User: The target is the small subunit of nitrite reductase (NADH): MTLTATHPASAPHAVTGTATASEQAAWHPVCPLDRLEPLWAEAALVAGEQLAVVRLPSDEVLAVSHWDPYANAPVMARGIVGSRQGRPTLASPLHKQVYDLATGQCLTDPALRLATFPVRVRDRIVEVRAA

The starting antibody Fv, numbered sequentially along each chain, is: VH: QVQLVQSGAEVKKPGASVKVSCKAFGYTFADYYMHWVRQAPGQGLEWVGWIFPEMDFARYAQKFQGRVTMTRDTSISTAYMELSRLRSDDTAVYYCARPDNGDSEDFDSWGQGTMVTVSS VL: DIQMTQSPSSVSASVGDRVTIACQASQYIESFLNWYQQRPGKAPQLLIYAASSLQSGVPSRFSGSGSGTDFTLTINSLQPEDFATYYCQQFFSKYYTFGGGTKLEIK

A model of the two together, with the target as the first chain:
């Protein structure tokens, strides 16, 4: 399953006028929090970026690149959410490389890193800041 | 060396519950998913579910939803599977299994199995 | 749930033979498939992960291939210790399922 976010939208206004997209916040709505199953990564397309989005049982949400630099393929959302001494991780499904979800650093190969993306939950909507 | 040691065989009547334990040795218990897989006599393998001990969160196969509970005690590196409202077709060997590197879905290390017999 | 169908259900073969075992998924699963060996009275053991990757310590006479819906396990030059039951297992869904097994017997 792949989630698709639209670009940021202007708030509706109660007054006659024209709002332009040029002043949109960088935050893109992705999905309601309840659409994410804990410990089940989901693919998302946000502002042209393919992401893996992870909800933890604490309801913390993390986002990293879907692109696995070791496999050279967009597979990270099919990976396994885990931990190393309390740090949440995402392991590649194809080559078992393990990435720290907060920093993107590969724990099994120090030369590799996933891009990370800020995430927030606002009014029970998951939002990601891309680009 | 990874080792998973399960509790002994159980004989139960229909309608009862059973709780099987799986004690882990030789690795950081909290960092690895613990899966449960069963095998009825002469039959194939059937996934029951997993627990992730660090986050105390479990996922169950749909067939077992509402009848199975997986728990753990990290202080003694032990996972548990409890199956309620037992039926004769729950008679099986129940295995615990751990993935090879804690973050994968390949079951590399297995317990010795626990025979659960449900008979009237 | 994703159904995994193995064929044949049993096969008889001699030491030295080349044996192939098929596994078919009810839907596209990419390469998210594992193979296990189970000797009589023992717990299963992982042979192949992610369709084609050989698990550490597994002899090179074992190989896996396929993607999508059709997968094979091949044993080149069968040895006496290879007489066992073989299971495929998908992990494309987070609700894992196994094939029905293929029993490999001495001819």
């Amino acid at each position: 399953m792949t989630l698709t976010a639209t670009h940021p939208a202007s708030a509706p206004h109660a007054v006659t006028g024209t709002a332009t997209a040029s002043e949109q916040a960088a935050w893109h709505p992705v999905c309601p929090l309840d659409r994410l199953e804990p410990l089940w990564a989901e693919a998302a397309l946000v502002a042209g970026e393919q992401l893996a989005v992870v909800r933890l049982p604490s309801d913390e949400v993390l986002a990293v690149s879907h692109w696995d630099p070791y496999a050279n393929a967009p597979v990270m959302a099919r990976g396994i959410v885990g931990s190393r001494q309390g740090r949440p991780t995402l392991a590649s499904p194809l080559h078992k490389q393990v990435y720290d979800l907060a920093t993107g650093q590969c724990l099994t190969d120090p030369a590799l890193r996933l891009a990370t993306f800020p995430v927030r939950v606002r009014d029970r909507i998951v939002e990601v800041r891309a680009a | 060396q990874v080792q998973l040691v399960q509790s002994g065989a159980e004989v139960k009547k229909p309608g009862a519950s059973v709780k099987v334990s799986c004690k882990a040795f030789g690795y950081t218990f909290a960092d690895y998913y613990m899966h449960w897989v069963r095998q009825a006599p002469g039959q194939g393998l059937e996934w029951v579910g997993w627990i992730f001990p660090e986050m105390d969160f479990a996922r169950y196969a749909q067939k077992f939803q509402g009848r199975v509970t997986m728990t753990r005690d990290t202080s003694i590196s032990t996972a548990y599977m409890e199956l309620s409202r037992l039926r004769s077709d729950d008679t099986a060997v129940y295995y615990c299994a751990r993935p090879d590197n804690g973050d994968s879905e390949d079951f590399d290390s297995w317990g010795q199995g626990t025979m659960v017999t449900v008979s009237s | 749930d994703i159904q995994m169908t193995q064929s044949p259900s049993s096969v008889s073969a001699s030491v030295g033979d080349r044996v192939t075992i098929a596994c078919q998924a009810s839907q596209y699963i990419e390469s998210f498939l594992n193979w296990y060996q189970q000797r009589p009275g023992k717990a299963p053991q992982l042979l192949i992960y992610a369709a084609s990757s050989l698990q550490s310590g597994v002899p090179s006479r074992f190989s896996g291939s396929g993607s999508g819906t059709d997968f094979t396990l091949t044993i080149n030059s069968l040895q006496p210790e290879d007489f066992a039951t073989y299971y495929c297992q998908q992990f494309f869904s987070k609700y894992y399922t196994f094939g029905g097994g293929t029993k490999l017997e001495i001819k």

Model: All structures and effects on binding here are computed predictions, not measurements.

User: Up, down, or flat: binding after heavy-chain Met55→Phe + heavy-chain Glu105→Tyr + light-chain Tyr95→Leu?

Model: Predicted flat, so the starting design stays. Phe55 keeps target Leu39 and Pro57 but loses Leu56, Tyr105 gives up target Ile80, and Leu95 only grazes target Trp40. Heavy-chain Arg59 and Asp106 also lose contacts. The contacts do not explain why these losses cost so little.

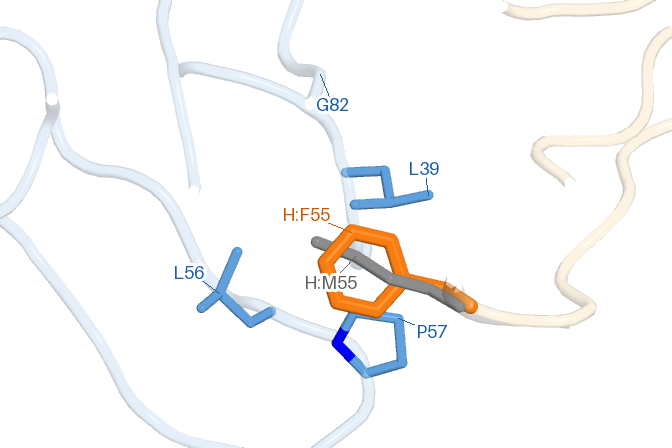
Heavy-chain Met55→Phe beside target Leu39, Leu56 and Pro57, with the old side chain gray, the new one orange and target residues blue. Dashes in these pictures mark polar contacts in a single prediction; the text follows the consensus of the predictions, so the two can differ.

User: Does heavy-chain Phe52→Tyr tend to improve or spoil binding?

Model: It seems to do neither in the predictions, and is not kept. Both rings rest against target Leu39 and Gly82, and the added hydroxyl hydrogen-bonds to target Ser83. Such bonds replace bonds to water, which may leave little net gain.

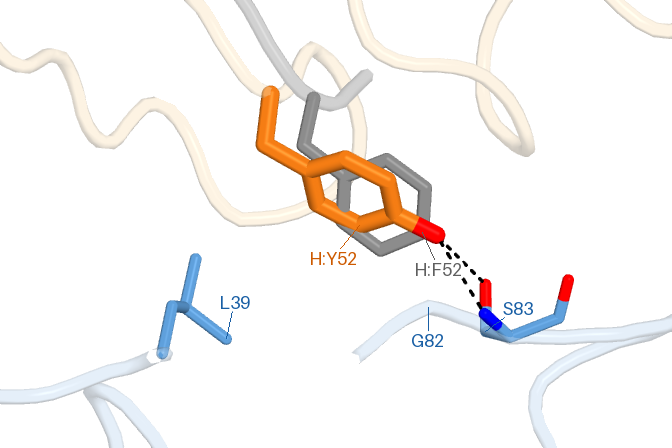
Heavy-chain Phe52→Tyr with target Leu39, Gly82 and Ser83.

User: Light-chain Tyr49→Glu: good idea or bad idea for binding?

Model: Good idea: predicted affinity rises, making this the best design so far. The framework tyrosine lies against target Lys96, whereas glutamate forms a salt bridge with it, and heavy-chain Asp106 loses its own bridge to that lysine. Light-chain Lys94 also gains a salt bridge to target Glu37, so either new charge pair could contribute.

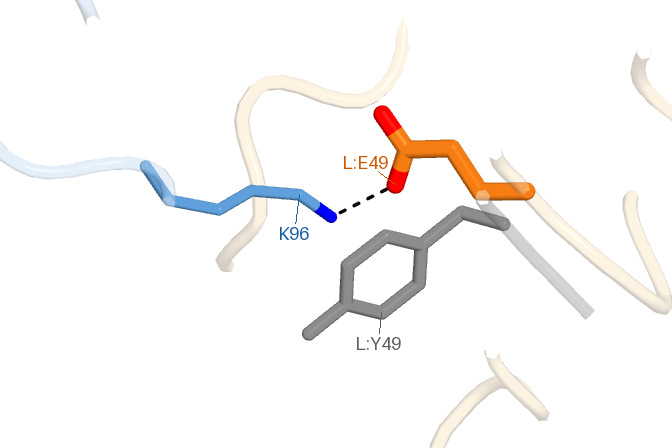
Light-chain Tyr49→Glu with target Lys96.

User: Is heavy-chain Phe52→Tyr + heavy-chain Arg59→Ile + light-chain Glu49→Asp predicted to improve on the best design so far?

Model: No, it is a large predicted step backward and is dropped. Ile59 loses arginine's salt bridge to target Glu37 and its hydrogen bond to the target's Pro38 backbone. Asp49, one carbon shorter than glutamate, no longer reaches target Lys96. Tyr52 again bonds to target Ser83, while heavy-chain Asp31 lets go of it. Since Tyr52 alone is neutral in the starting design, the lost salt bridges are likelier causes, though their effects cannot be separated.

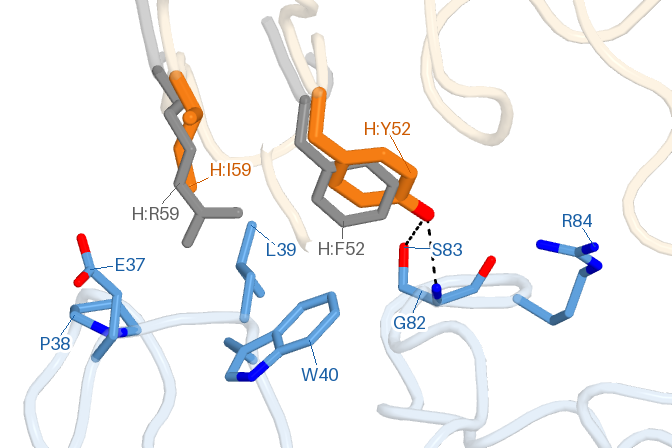
Heavy-chain Phe52→Tyr + Arg59→Ile with target Glu37, Pro38, Leu39 and Ser83.

User: Does heavy-chain Glu105→Arg favour binding or disfavour it?

Model: Favours it, as modelled, and it is carried forward. In the best design so far, Glu105 has no steady partner on the target. Arginine lies against target Ile80, and heavy-chain Asp103 gains contact with target Ala91. Arginine's long hydrocarbon stem may suit the isoleucine, and removing a negative charge from the acidic CDR-H3 loop may also help.

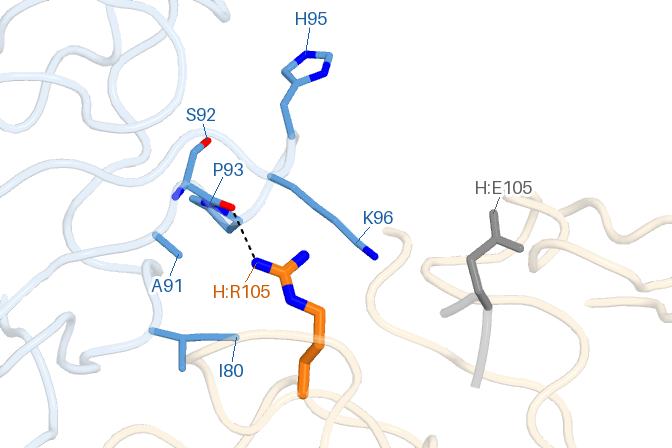
Heavy-chain Glu105→Arg near target Ile80, Ala91 and Lys96, with the old binder laid onto the new pose.

User: Will heavy-chain Phe57→Tyr + heavy-chain Asp103→Val + light-chain Glu49→Tyr let the binder engage the target more strongly?

Model: No, it is expected to bind about as strongly, and the mutant is set aside. Tyr57 keeps the contacts with target Pro38, Leu39 and Pro57. Val103 leaves target Ala91 and only brushes Ile80, while Tyr49 trades the salt bridge to target Lys96 for packing. Light-chain Glu30 also loses its bridge to target Arg78. Gains and losses could be cancelling.

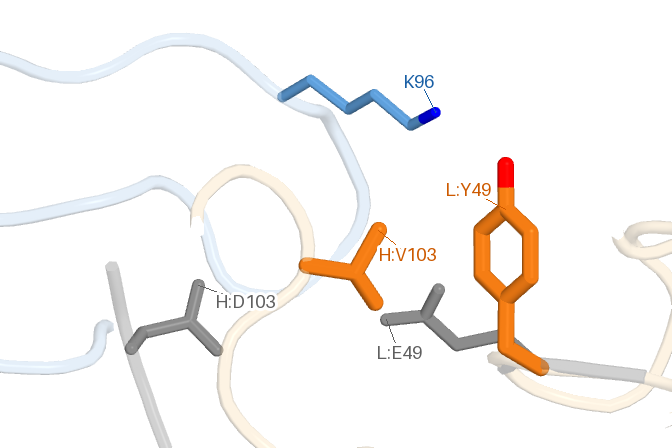
Heavy-chain Asp103→Val + light-chain Glu49→Tyr with target Lys96, the old binder overlaid on the new pose.

User: Up, down, or flat: binding after heavy-chain Phe57→Tyr alone?

Model: Flat in the prediction, so it is not adopted. Either ring covers target Pro38, Leu39 and Pro57. This nonpolar patch appears to accept an aromatic ring with or without a hydroxyl.

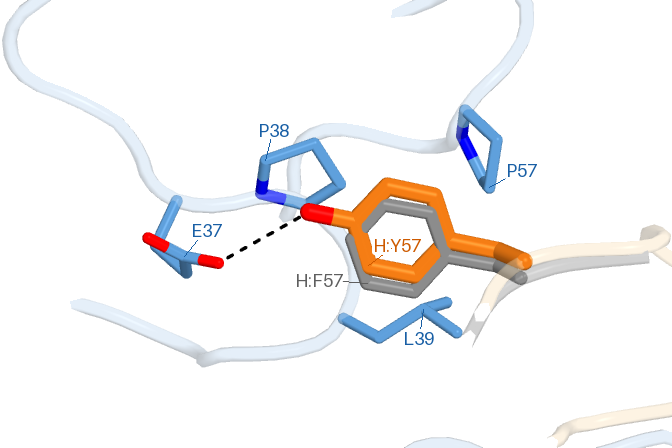
Heavy-chain Phe57→Tyr with target Glu37, Pro38, Leu39 and Pro57.

User: Does heavy-chain Phe57→Tyr + heavy-chain Asp103→Val + light-chain Phe91→Ser tend to improve or spoil binding?

Model: It tends to improve predicted binding, and all three mutations join the best design so far. Tyr57 covers the same patch as before, Val103 takes over aspartate's contact with target Ala91, and light-chain position 91 has no steady target contact either way. Valine may suit the nonpolar alanine better than a charged group does, and Ser91 may act indirectly. However, the contacts reveal no clear cause, and no single mutation can take the credit.

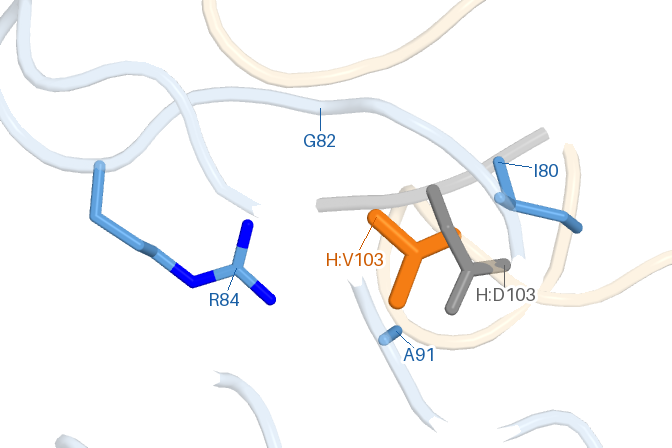
Heavy-chain Asp103→Val with target Ile80, Gly82, Arg84 and Ala91.

User: Light-chain Glu30→Gln: good idea or bad idea?

Model: Neither, really. Modelled binding holds steady, and Glu30 stays. The neutral amide loses the packing and salt bridge with target Arg78. That arginine instead meets light-chain Phe32 and hydrogen-bonds to the backbone of light-chain Phe92, which may compensate.

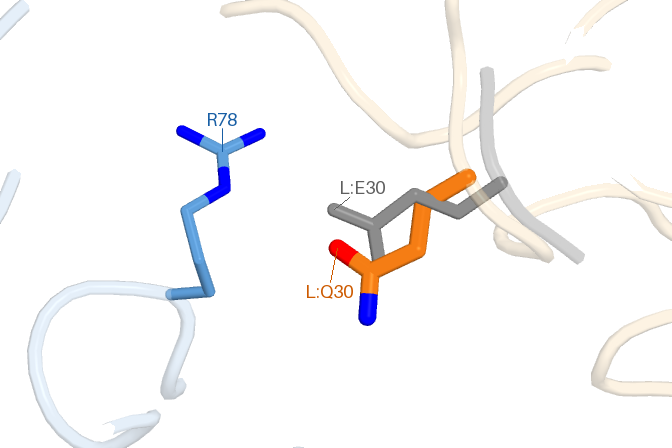
Light-chain Glu30→Gln with target Arg78.

User: Is light-chain Ser93→Asp predicted to be an improvement on the best design so far?

Model: No, it comes out roughly equal and is left out. Serine and aspartate both sit at the fringe of target Trp40, and the added charge finds no partner on the target.

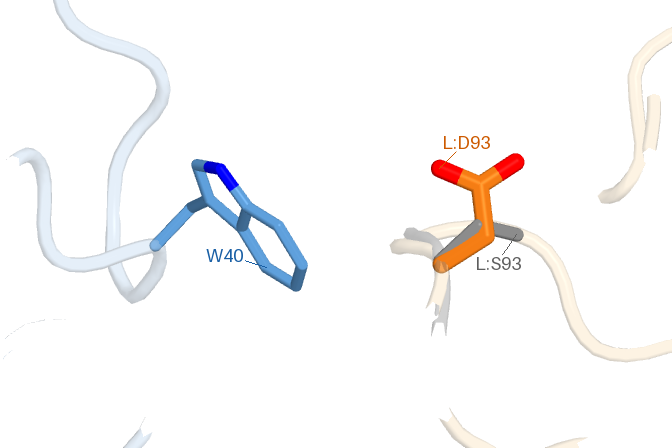
Light-chain Ser93→Asp with target Trp40.

User: Does heavy-chain Tyr33→Leu favour binding or disfavour it?

Model: It is predicted to disfavour it, so Tyr33 stays. This CDR-H1 tyrosine lies against target Ile80 and Val81 and hydrogen-bonds to the backbone of that valine. Leucine hardly reaches either residue and has no hydroxyl. The target strand seems to need tyrosine's reach and polar tip, and new contacts from heavy-chain Asp31 and Tyr57 do not make up the loss.

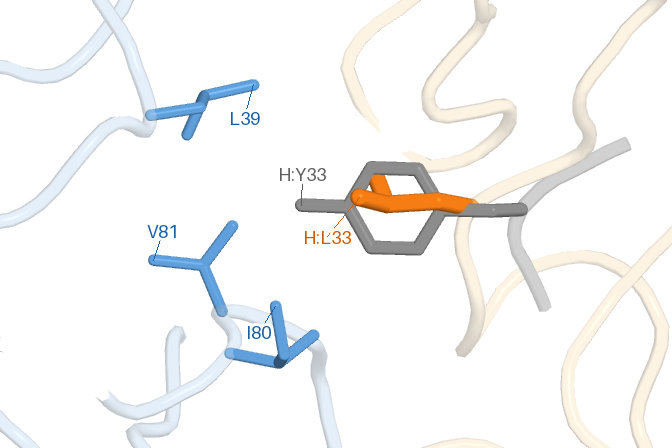
Heavy-chain Tyr33→Leu with target Leu39, Ile80 and Val81.

User: Will light-chain Lys94→Ser let the binder engage the target more strongly?

Model: No, less strongly by the prediction, and it is not kept. This CDR-L3 lysine lies against target Glu37 and Trp40 and forms a salt bridge with the glutamate. Serine still touches the tryptophan and hydrogen-bonds to the glutamate, but a neutral bond is apparently a poor substitute for the charge pair.

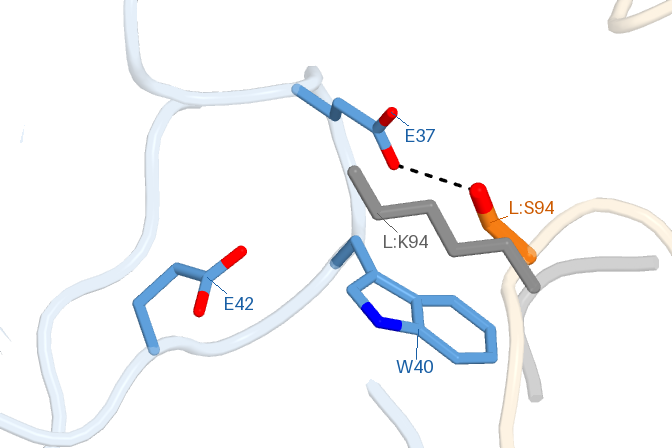
Light-chain Lys94→Ser with target Glu37, Trp40 and Glu42.

User: Up, down, or flat: heavy-chain Glu54→Ala + heavy-chain Asn101→Gln + light-chain Tyr95→Leu?

Model: Computed binding goes down, and none is carried forward. Ala54 loses most of the contact with target Ser83, Gln101 skims target Arg84 instead of Lys96, and Leu95 loses a faint touch on target Glu37. Elsewhere, light-chain Lys94 loses its salt bridge to that glutamate, and heavy-chain Arg59 its bond to target Pro38. These indirect losses may matter, but they cannot be traced to one mutation.

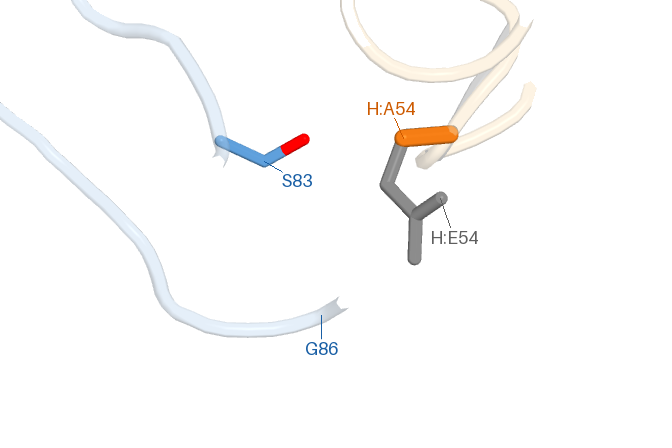
Heavy-chain Glu54→Ala with target Ser83 and Gly86.

User: Does light-chain Phe32→Tyr tend to improve or spoil binding?

Model: Neither, as far as the predictions show, so Phe32 remains. Tyrosine keeps the contact with target Pro93 and adds one with target Arg78. An extra contact evidently need not make a better interface.

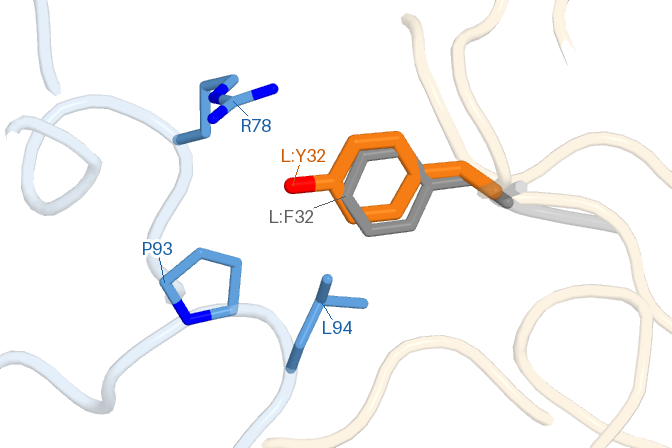
Light-chain Phe32→Tyr with target Arg78, Pro93 and Leu94.

User: Heavy-chain Glu54→Ser: good idea or bad idea?

Model: Neither, really. Expected binding is about the same, and Glu54 stays. Glutamate rests against target Ser83, whereas serine hydrogen-bonds to it. This CDR-H2 position appears to need neither a negative charge nor a long side chain.

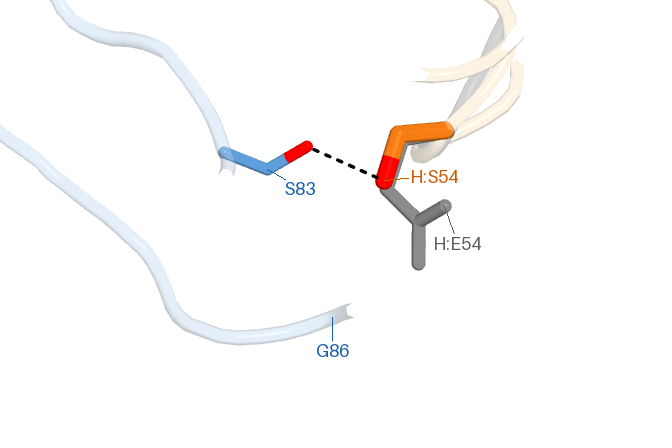
Heavy-chain Glu54→Ser with target Ser83 and Gly86.

User: Is light-chain Lys94→Met predicted to improve on the best design so far?

Model: No, it is a predicted step backward, so the lysine is retained. Methionine preserves the packing against target Glu37 and Trp40 but cannot form the salt bridge, and heavy-chain Arg59 loses its bond to target Pro38. With both a small polar residue and a long nonpolar one falling short, the positive charge is probably what counts here.

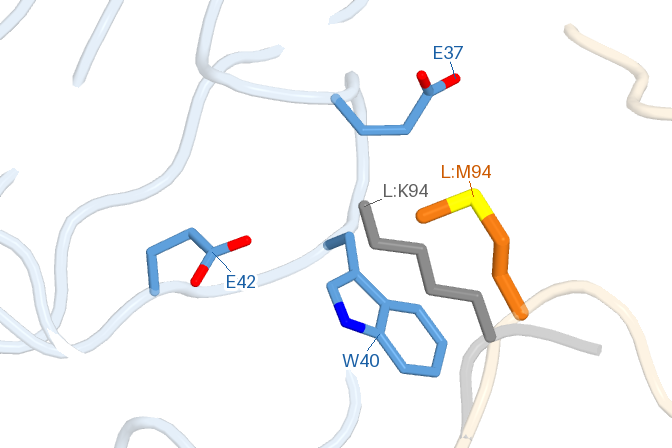
Light-chain Lys94→Met with target Glu37, Trp40 and Glu42.

User: Does heavy-chain Asp100→Tyr favour binding or disfavour it?

Model: Neither, it seems from the prediction, and it is not adopted. Aspartate's salt bridge to target Lys96 disappears, and tyrosine makes no lasting target contact, while heavy-chain Met55 regains target Leu39. This particular bridge looks dispensable, though the contacts do not show why.

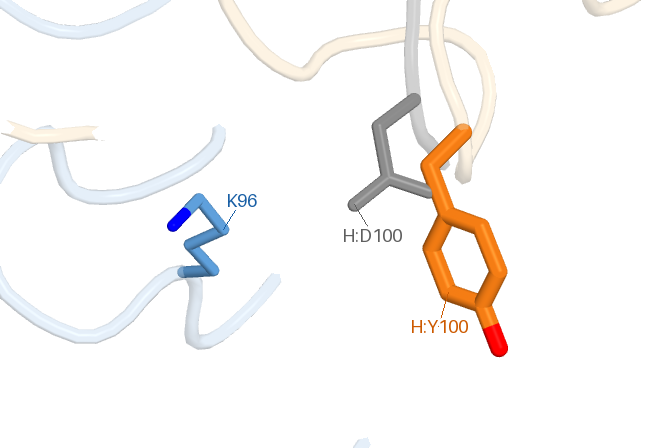
Heavy-chain Asp100→Tyr with target Lys96.

User: Which design is best overall, and what does this target want from a binder?

Model: The best carries heavy-chain Phe57→Tyr + Asp103→Val + Glu105→Arg and light-chain Tyr49→Glu + Phe91→Ser. It is predicted to bind far better than the starting design, with a confidently modelled interface.

Its sequence is: VH: QVQLVQSGAEVKKPGASVKVSCKAFGYTFADYYMHWVRQAPGQGLEWVGWIFPEMDYARYAQKFQGRVTMTRDTSISTAYMELSRLRSDDTAVYYCARPDNGVSRDFDSWGQGTMVTVSS VL: DIQMTQSPSSVSASVGDRVTIACQASQYIESFLNWYQQRPGKAPQLLIEAASSLQSGVPSRFSGSGSGTDFTLTINSLQPEDFATYYCQQSFSKYYTFGGGTKLEIK

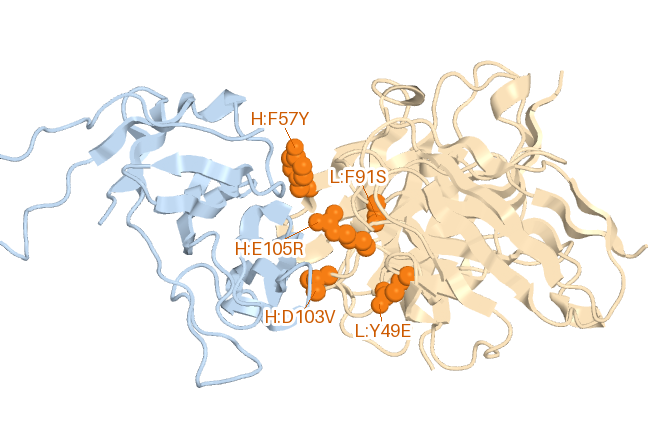
The whole final complex, with the target pale blue, the binder pale orange and side chains that differ from the start as orange spheres.

The predictions favour positive charge facing target Glu37, supplied by light-chain Lys94 and heavy-chain Arg59, with the cleaner evidence for the lysine. They also favour tyrosine at heavy-chain 33, against target Ile80 and Val81, and arginine at heavy-chain 105, which in the final design meets target Ile80 and hydrogen-bonds to the target's Arg78 backbone.

Aromatic residues at heavy-chain 50, 52 and 57 surround target Leu39, with phenylalanine or tyrosine serving at the latter two. Glutamate is preferred at light-chain 49, although its bridge to target Lys96 is not a steady feature of the final complex. Heavy-chain Val103 and light-chain Ser91 are supported only as a set with heavy-chain Tyr57.

The predictions argue against neutralising light-chain Lys94 or putting leucine at heavy-chain 33, and most strongly against the mutant that includes both heavy-chain Ile59 and light-chain Asp49. Salt bridges are not all equal: those from light-chain Glu30 and heavy-chain Asp100 can each go at little cost, whereas every mutant that loses one to target Glu37 is predicted to bind less well.